User: Which surface of the Lactococcus phage gp6-like head-tail connector protein does this 63-residue minibinder cover?

Target: MDLKEYKEQIKEKLEFLQEPQKPDDAAYMKHYEMVLDFVIDKVLNDVSLYTHIPIEEFPDSIFQTIVMLASNFIDSFGLINDEETNANQDIKEISEGDTKVVYADKRLRLQQSLSSSSINGNFTALLNSVRRLP

Starting binder: MSKKKEEKEEEIEYYEFFLELLYKIMKGIYKKNPNPTGAEADFLKELEEKVKEAEEALKKLKQ

Here is the predicted structure of the unmutated complex.
Amino acid sequence: MDLKEYKEQIKEKLEFLQEPQKPDDAAYMKHYEMVLDFVIDKVLNDVSLYTHIPIEEFPDSIFQTIVMLASNFIDSFGLINDEETNANQDIKEISEGDTKVVYADKRLRLQQSLSSSSINGNFTALLNSVRRLP
Amino acid sequence: MSKKKEEKEEEIEYYEFFLELLYKIMKGIYKKNPNPTGAEADFLKELEEKVKEAEEALKKLKQ
């Protein structure tokens, strides 16, 4: 498999799932492209480690899983759609028993558990079906 | 040539944005868990190594 072409195919799908917010801003688009490239490499390496398959030997059956894992990683860290400032408001907090801080932390931990490795439970069954023994 | 200097400036810009990306991910990890362990700690260590490499590359490019 041509790894450069494979990465480009993943990137095309990611651009559709994670549309750039400022497509007319050249500086933004350079940053957007770097985000996609970083996340693609991260997911490819994580999937390779999990499956014990060299990236160049990945079966076609996991392509869409790789795309979705990359998209999920982007969402979980707000790398494209959550440049927003909505970090909102002072997650910092407040005093004891600060329900707002605790609530925000709990929501972030839920997002982290879905994406803190790029592999999550929704995709594990497919990856296990192709996984090679260590 | 002027093209070589433009390529150097693009490489500087690349690493500056890359550092911003790395720090954003690291801040997100620490915000989610102030005491990361296991896979998160391993990922943070990898990110810290990438930060050191990028900072060193920038230092050489800006000499």
């Amino acid at each position: 498999m041509d790894l450069k072409e494979y990465k480009e195919q993943i990137k095309e799908k990611l651009e559709f799932l994670q549309e750039p917010q400022k497509p007319d801003d050249a500086a933004y688009m350079k940053h957007y492209e770097m985000v996609l490239d970083f996340v693609i490499d991260k997911v490819l390496n994580d999937v390779s480690l999990y499956t014990h398959i060299p990236i160049e030997e990945f079966p076609d059956s996991i392509f869409q899983t790789i795309v979705m894992l990359a998209s999920n990683f982007i969402d979980s860290f707000g790398l494209i759609n959550d440049e927003e400032t909505n970090a909102n408001q002072d997650i910092k907090e407040i005093s004891e028993g600060d329900t707002k801080v605790v609530y925000a932390d709990k929501r972030l931990r839920l997002q982290q558990s879905l994406s803190s490795s790029s592999i999550n439970g929704n995709f594990t069954a497919l990856l296990n079906s192709v996984r090679r023994l260590p | 040539m002027s093209k070589k200097k433009e390529e150097k400036e693009e490489e500087i810009e690349y690493y500056e944005f890359f550092l911003e990306l790395l720090y954003k991910i690291m801040k997100g990890i620490y915000k989610k868990n102030p005491n990361p362990t296991g896979a998160e700690a391993d990922f943070l260590k990898e990110l810290e190594e990438k930060v050191k490499e990028a900072e060193e590359a920038l230092k050489k490019l800006k000499q």

Model: A largely hydrophobic patch: target Met34, Val35, Phe38, Phe73 and Phe77 on helices, and Leu79 in a loop. The binder's first helix lays Phe17, Phe18, Leu21 and Ile25 across it, while its Glu13 forms a salt bridge with target Lys30. Its second helix adds Phe43. Every structure and outcome here is computed, and none is measured.

User: Would mutating binder glutamate 20 to lysine and leucine 21 to glutamate make a stronger or weaker candidate?

Model: Far weaker, the predictions suggest, with no reliable pose. Binder Glu20 has no steady contact, but Leu21 nestles against target Val35, Phe38 and Leu79, where burying a charge is probably costly.

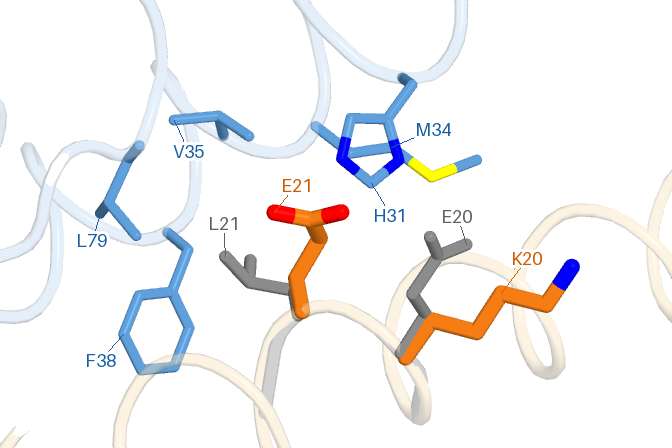
Leucine 21 to glutamate and glutamate 20 to lysine are overlaid on the earlier pose near target Val35, Phe38 and Leu79, with old side chains gray, new ones orange and target residues blue. Dashes in these pictures mark polar contacts in a single prediction; the description keeps to bonds found in a majority of the models.

User: Does glutamate 10 to tyrosine with glycine 28 to leucine help or hurt?

Model: It hurts badly in the model, leaving the binder's placement uncertain. On the first helix, Glu10 only grazes target Lys30, and Gly28 target Phe77. Such light contacts don't explain the loss.

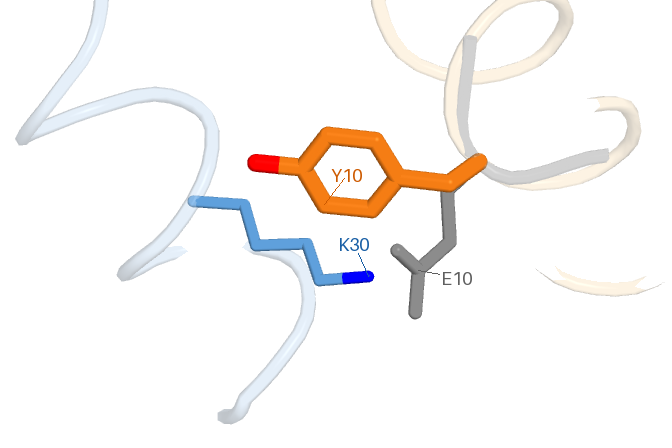
Glutamate 10 to tyrosine is overlaid on the earlier pose beside target Lys30.

User: Would proline 34 to aspartate and lysine 50 to leucine hurt the binder's grip?

Model: Yes, predicted binding weakens greatly, and no convincing complex forms. The binder's loop residue Pro34 has no steady partner, and its second-helix Lys50 just brushes target Phe38. The contacts offer no reason, though losing a rigid proline might loosen the loop.

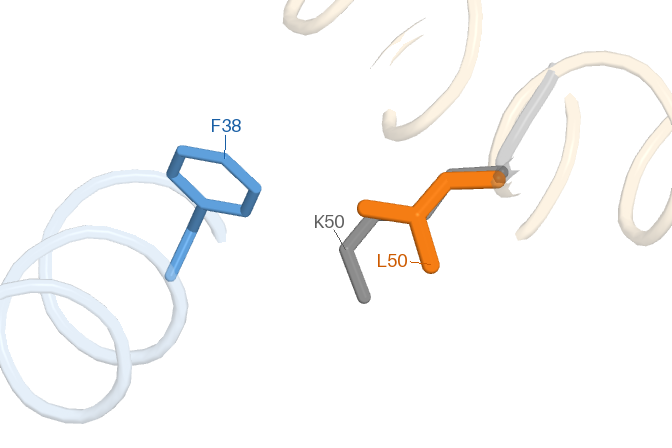
Lysine 50 to leucine is overlaid on the earlier pose beside target Phe38.

User: Is lysine 24 to leucine with glutamate 40 to phenylalanine stronger or weaker?

Model: Much weaker, as modelled, with no dependable pose. Binder Lys24 lies against target Leu79 and hydrogen-bonds to the target's Gly78 backbone, while second-helix Glu40 has no lasting contact. Either site may prefer a polar side chain.

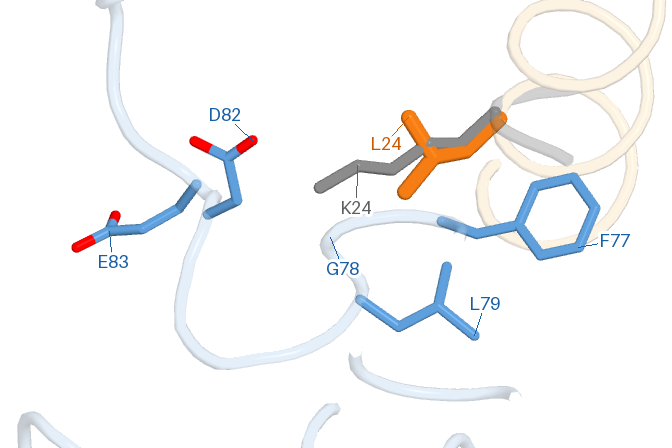
Lysine 24 to leucine is overlaid on the earlier pose near target Gly78 and Leu79.

User: Does phenylalanine 17 to isoleucine with phenylalanine 18 to tyrosine help or hurt?

Model: It helps, by prediction, so this becomes the incumbent, the design that further mutations build on. Binder Ile17 keeps target Met34 and adds His31; binder Tyr18 keeps target Phe38 and adds Met34. The pose shifts, bringing binder Leu21 onto Met34 too. Fuller packing around that methionine may be the benefit, though neither mutation is isolated.

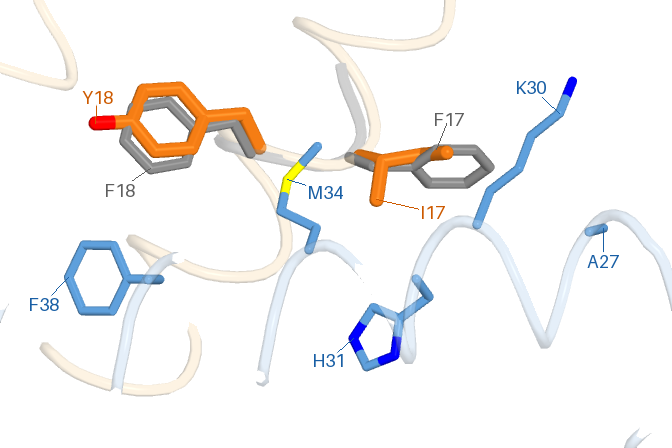
Phenylalanine 17 to isoleucine and phenylalanine 18 to tyrosine appear with target His31, Met34 and Phe38.

User: Would leucine 21 to valine and lysine 24 to histidine hurt the grip?

Model: Yes, computed binding falls sharply. Binder Val21 gains target His31 but loses Phe38 and Leu79, and binder His24 moves the backbone hydrogen bond from target Gly78 to Leu79. In the shifted pose, binder Ile25 leaves target Phe73 and Phe77. Valine may be too short to span the patch.

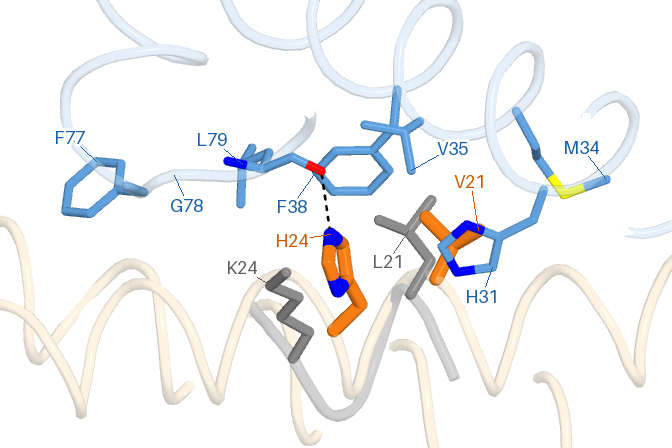
Leucine 21 to valine and lysine 24 to histidine appear with target His31, Phe38 and Leu79.

User: Would glutamate 13 to methionine with leucine 22 to phenylalanine be stronger or weaker?

Model: Far weaker, it seems, and the model cannot place it reliably. Methionine forfeits the salt bridge to target Lys30, while a ring replacing binder Leu22 might crowd its partner, target Phe38.

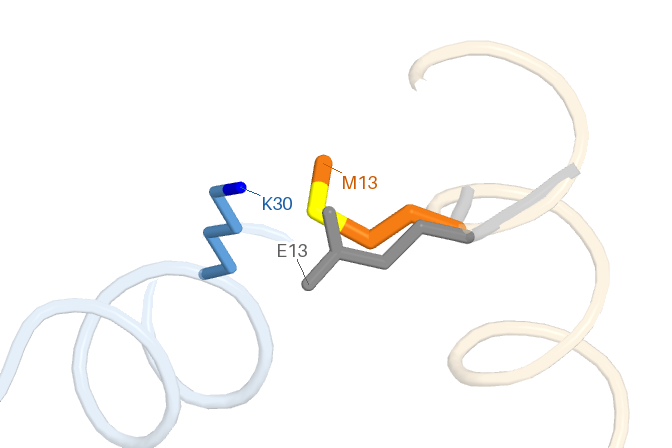
Glutamate 13 to methionine is overlaid on the earlier pose beside target Lys30.

User: Does leucine 21 to methionine with isoleucine 25 to leucine help or hurt?

Model: It hurts predicted binding, though less severely. Binder Leu25 keeps isoleucine's partners, but Met21 loses target Leu79. As the pose shifts, target Phe38 trades binder Tyr18 for Phe43, and binder Lys32 loses its bond to the target's Ser76 backbone. Shape apparently matters even among similar hydrophobic residues.

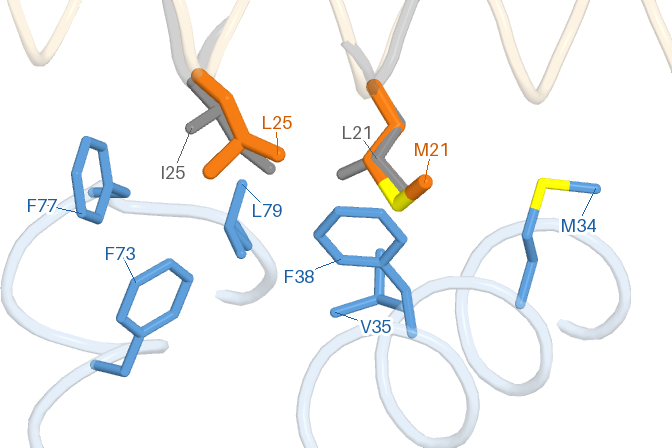
Leucine 21 to methionine and isoleucine 25 to leucine appear near target Phe38 and Leu79, with the old binder overlaid on the new pose.

User: Would lysine 32 to arginine and phenylalanine 43 to leucine hurt the grip?

Model: No, they are predicted to improve it, and both join the incumbent. Binder Arg32 keeps the backbone hydrogen bond to target Ser76, though not the side-chain one. Position 43 moves from target Lys42 and Phe73 to Phe77. Binder Glu20 now bonds to target His31, and binder Glu46 pairs with target Lys42, despite the target's like-charged Asp46 nearby. Perhaps the smaller leucine makes room for that salt bridge.

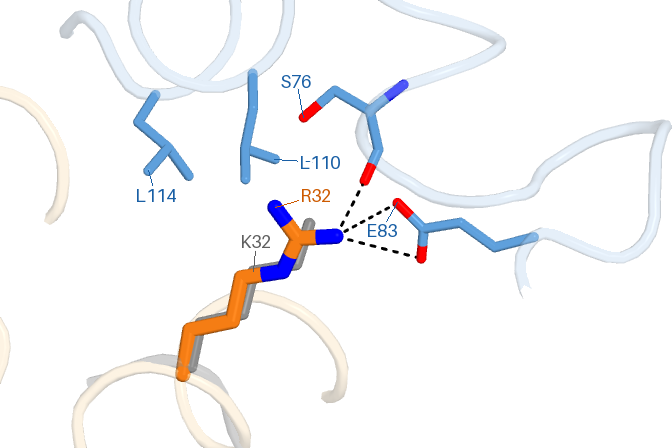
Lysine 32 to arginine appears near target Ser76, with the old binder overlaid on the new pose.

User: Is arginine 32 to glutamate with alanine 39 to proline stronger or weaker?

Model: Much weaker in the prediction, with no trustworthy pose. Glutamate cannot donate arginine's hydrogen bond to target Ser76, and proline may distort the second helix where binder Ala39 meets target Ser115.

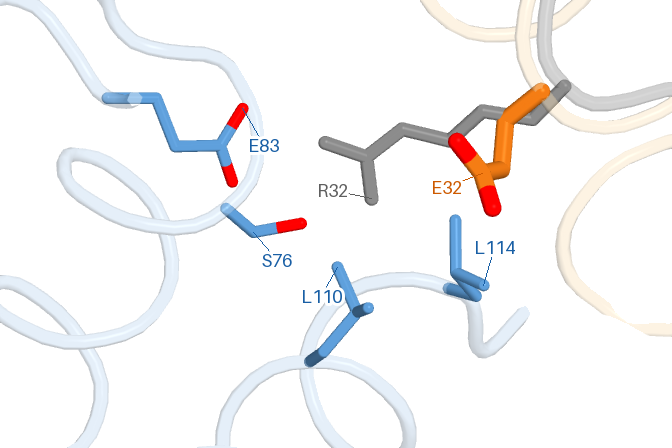
Arginine 32 to glutamate is overlaid on the earlier pose near target Ser76 and Glu83.

User: Does glutamate 13 to leucine with glutamate 46 to asparagine help or hurt?

Model: It hurts greatly, as computed. The salt bridges to target Lys30 and Lys42 vanish, and the binder docks differently, with Leu13 on target Arg107 and Asn46 bonded to target Lys7. Those charge pairs may help orient it.

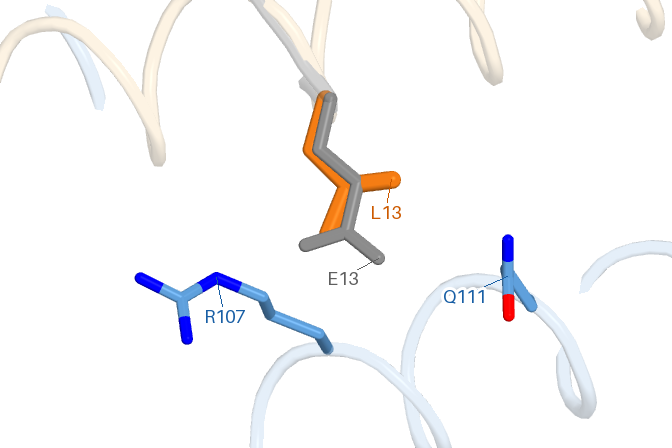
Glutamate 13 to leucine appears near target Arg107, with the old binder overlaid on the new pose.

User: Would glutamate 20 to phenylalanine and isoleucine 25 to phenylalanine hurt the grip?

Model: Yes, expected binding drops steeply, and no clear pose emerges. Position 20 gives up its hydrogen bond to target His31. Binder Ile25 already fits among target Phe38, Phe73, Phe77 and Leu79, where another ring may lack room.

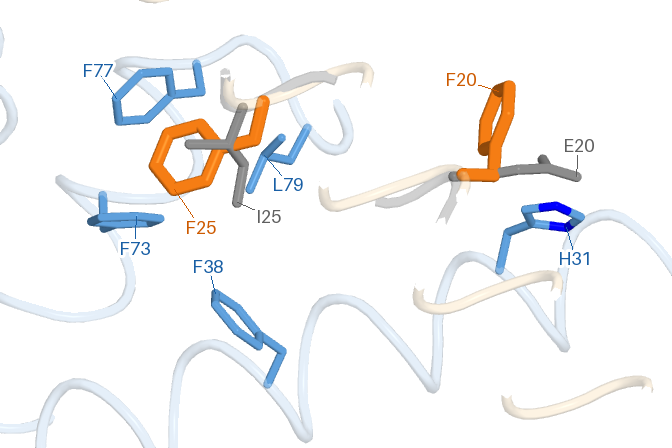
Glutamate 20 to phenylalanine and isoleucine 25 to phenylalanine are overlaid on the earlier pose near target His31, Phe73 and Phe77.

User: Would glutamate 7 to lysine with isoleucine 17 to phenylalanine be stronger or weaker?

Model: Far weaker, the model suggests. Position 7 has no steady contact either way. The restored Phe17 swaps target Lys30 for Val35, and the shifted pose separates binder Tyr18 from target Met34 and breaks binder Glu20's bond to target His31. The ring is the likelier cause, although the charge reversal could contribute.

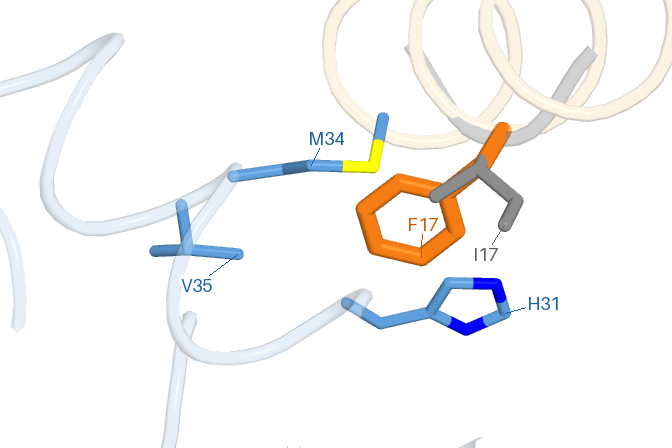
Isoleucine 17 to phenylalanine appears near target His31, Met34 and Val35, with the old binder overlaid on the new pose.

User: Does tyrosine 18 to leucine with leucine 43 to alanine help or hurt?

Model: It hurts modelled binding heavily. Binder Leu18 holds target Phe38 but loses Met34, and binder Ala43 leaves target Phe77, merely skimming Ser116. The bonds to target His31 and Lys42 also go. Both replacements may be too small.

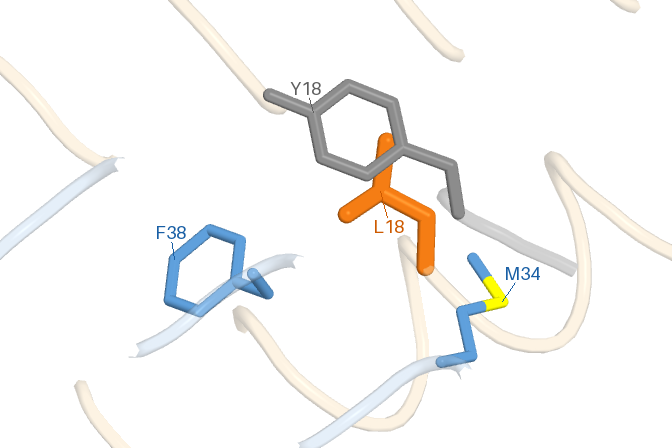
Tyrosine 18 to leucine appears with target Met34 and Phe38.

User: Would isoleucine 17 to valine and tyrosine 18 to glycine hurt the grip?

Model: Yes, the predicted loss is large, with no settled pose. This round trims side chains covering target Lys30, His31, Met34 and Phe38, and glycine may also destabilize the helix.

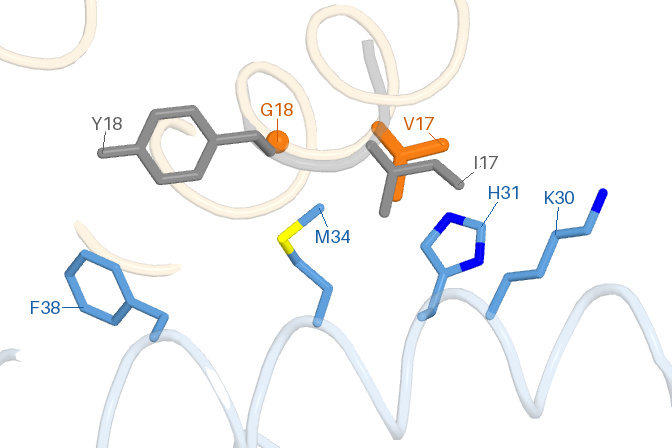
Isoleucine 17 to valine and tyrosine 18 to glycine are overlaid on the earlier pose near target Met34 and Phe38.

User: Is leucine 21 to valine with glutamate 40 to glutamine stronger or weaker?

Model: Much weaker by prediction, with uncertain docking. In the incumbent, Glu40 touches target Leu114, and Leu21 spans target Met34, Val35, Phe38 and Leu79. Both rounds with Val21 fare badly, suggesting that leucine's reach matters, though each carries another mutation.

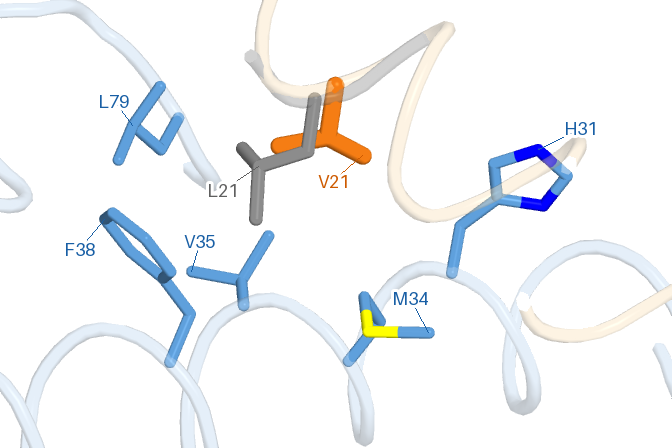
Leucine 21 to valine is overlaid on the earlier pose near target Met34, Phe38 and Leu79.

User: Does alanine 39 to threonine with glutamate 46 to threonine help or hurt?

Model: It hurts severely in the model, which finds no credible pose. Binder Thr46 cannot form the salt bridge to target Lys42, and Thr39 adds bulk beside target Ser115. Threonine's branching may also unsettle the helix.

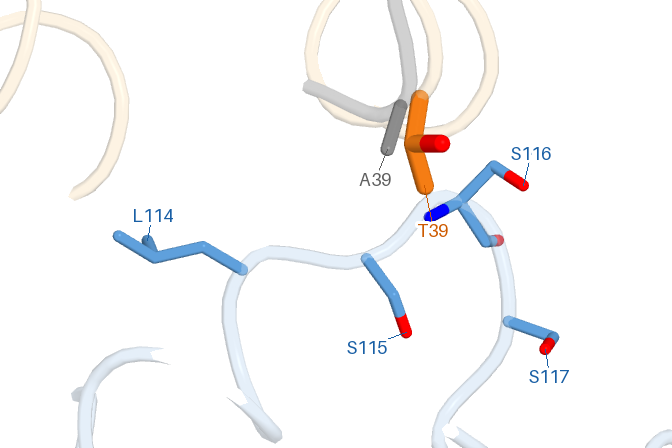
Alanine 39 to threonine is overlaid on the earlier pose near target Leu114 and Ser115.

User: Would glycine 28 to valine and glutamate 48 to lysine hurt the grip?

Model: No, predicted binding improves, and both enter the incumbent. Binder Val28 rests against target Phe77, which glycine hardly reaches, while second-helix position 48 has no steady contact before or after. Binder Glu46 adds packing against target Lys42, though binder Lys24 loses its bond to target Gly78. Covering Phe77 plausibly helps, but valine's effect isn't isolated.

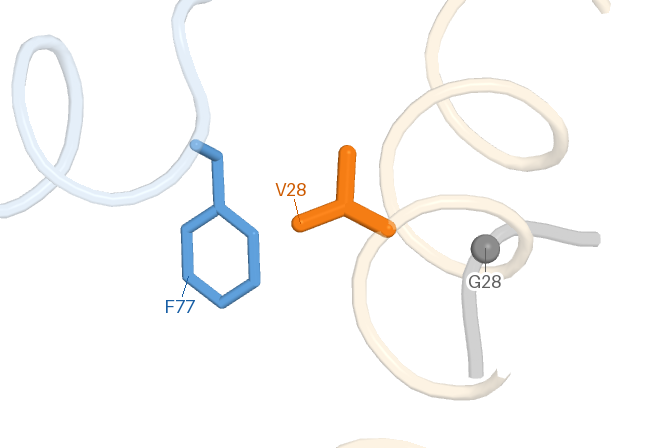
Glycine 28 to valine appears with target Phe77.

User: Would tyrosine 14 to histidine with lysine 24 to arginine be stronger or weaker?

Model: Neither; it is predicted to be about equivalent, so the incumbent stays. Despite a shifted pose, binder His14 still meets target Met34, and binder Arg24 still lies against target Leu79, adding a hydrogen bond to its backbone. A ring for a ring and a similar positive charge seem tolerated.

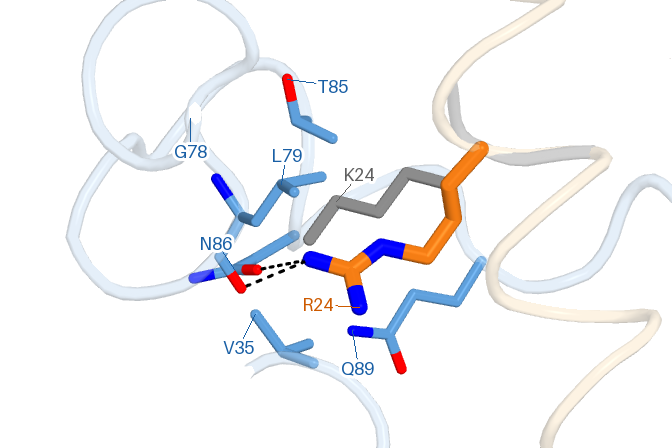
Lysine 24 to arginine appears near target Gly78 and Leu79, with the old binder overlaid on the new pose.

User: Which design is best overall?

Model: The incumbent carrying Ile17, Tyr18, Val28, Arg32, Leu43 and Lys48. It is predicted to bind far better than the start, with a confidently modelled interface.

Final binder: MSKKKEEKEEEIEYYEIYLELLYKIMKVIYKRNPNPTGAEADLLKELKEKVKEAEEALKKLKQ

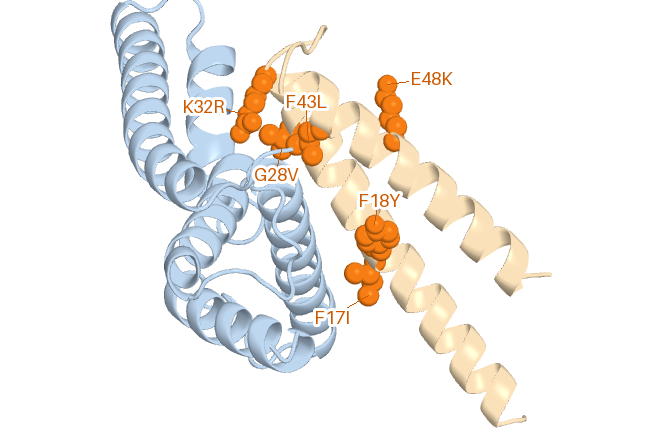
The whole final complex shows the target in pale blue, the binder in pale orange and the changed side chains as orange spheres.

User: What does this target want from a binder?

Model: The predictions favor a closely fitted hydrophobic helix face. Binder Leu21 and Ile25 cover the center around target Phe38 and Leu79. Branched Ile17 and aromatic Tyr18 surround target Met34, while the binder's aliphatic Val28, Ile29 and Leu43 gather on target Phe77.

At the rim, they favor binder glutamates at 13 and 46 facing target Lys30 and Lys42, a hydrogen-bonding group at 20 for target His31, a long donor at 32 for target Ser76, and lysine or arginine at 24 along target Leu79.

They disfavor charge or shortening at binder position 21, phenylalanine at 17 or 25, small residues at 18 or 43, loss of the salt bridges, and new helix breakers. Because the mutations come in pairs, each single-position preference remains an inference.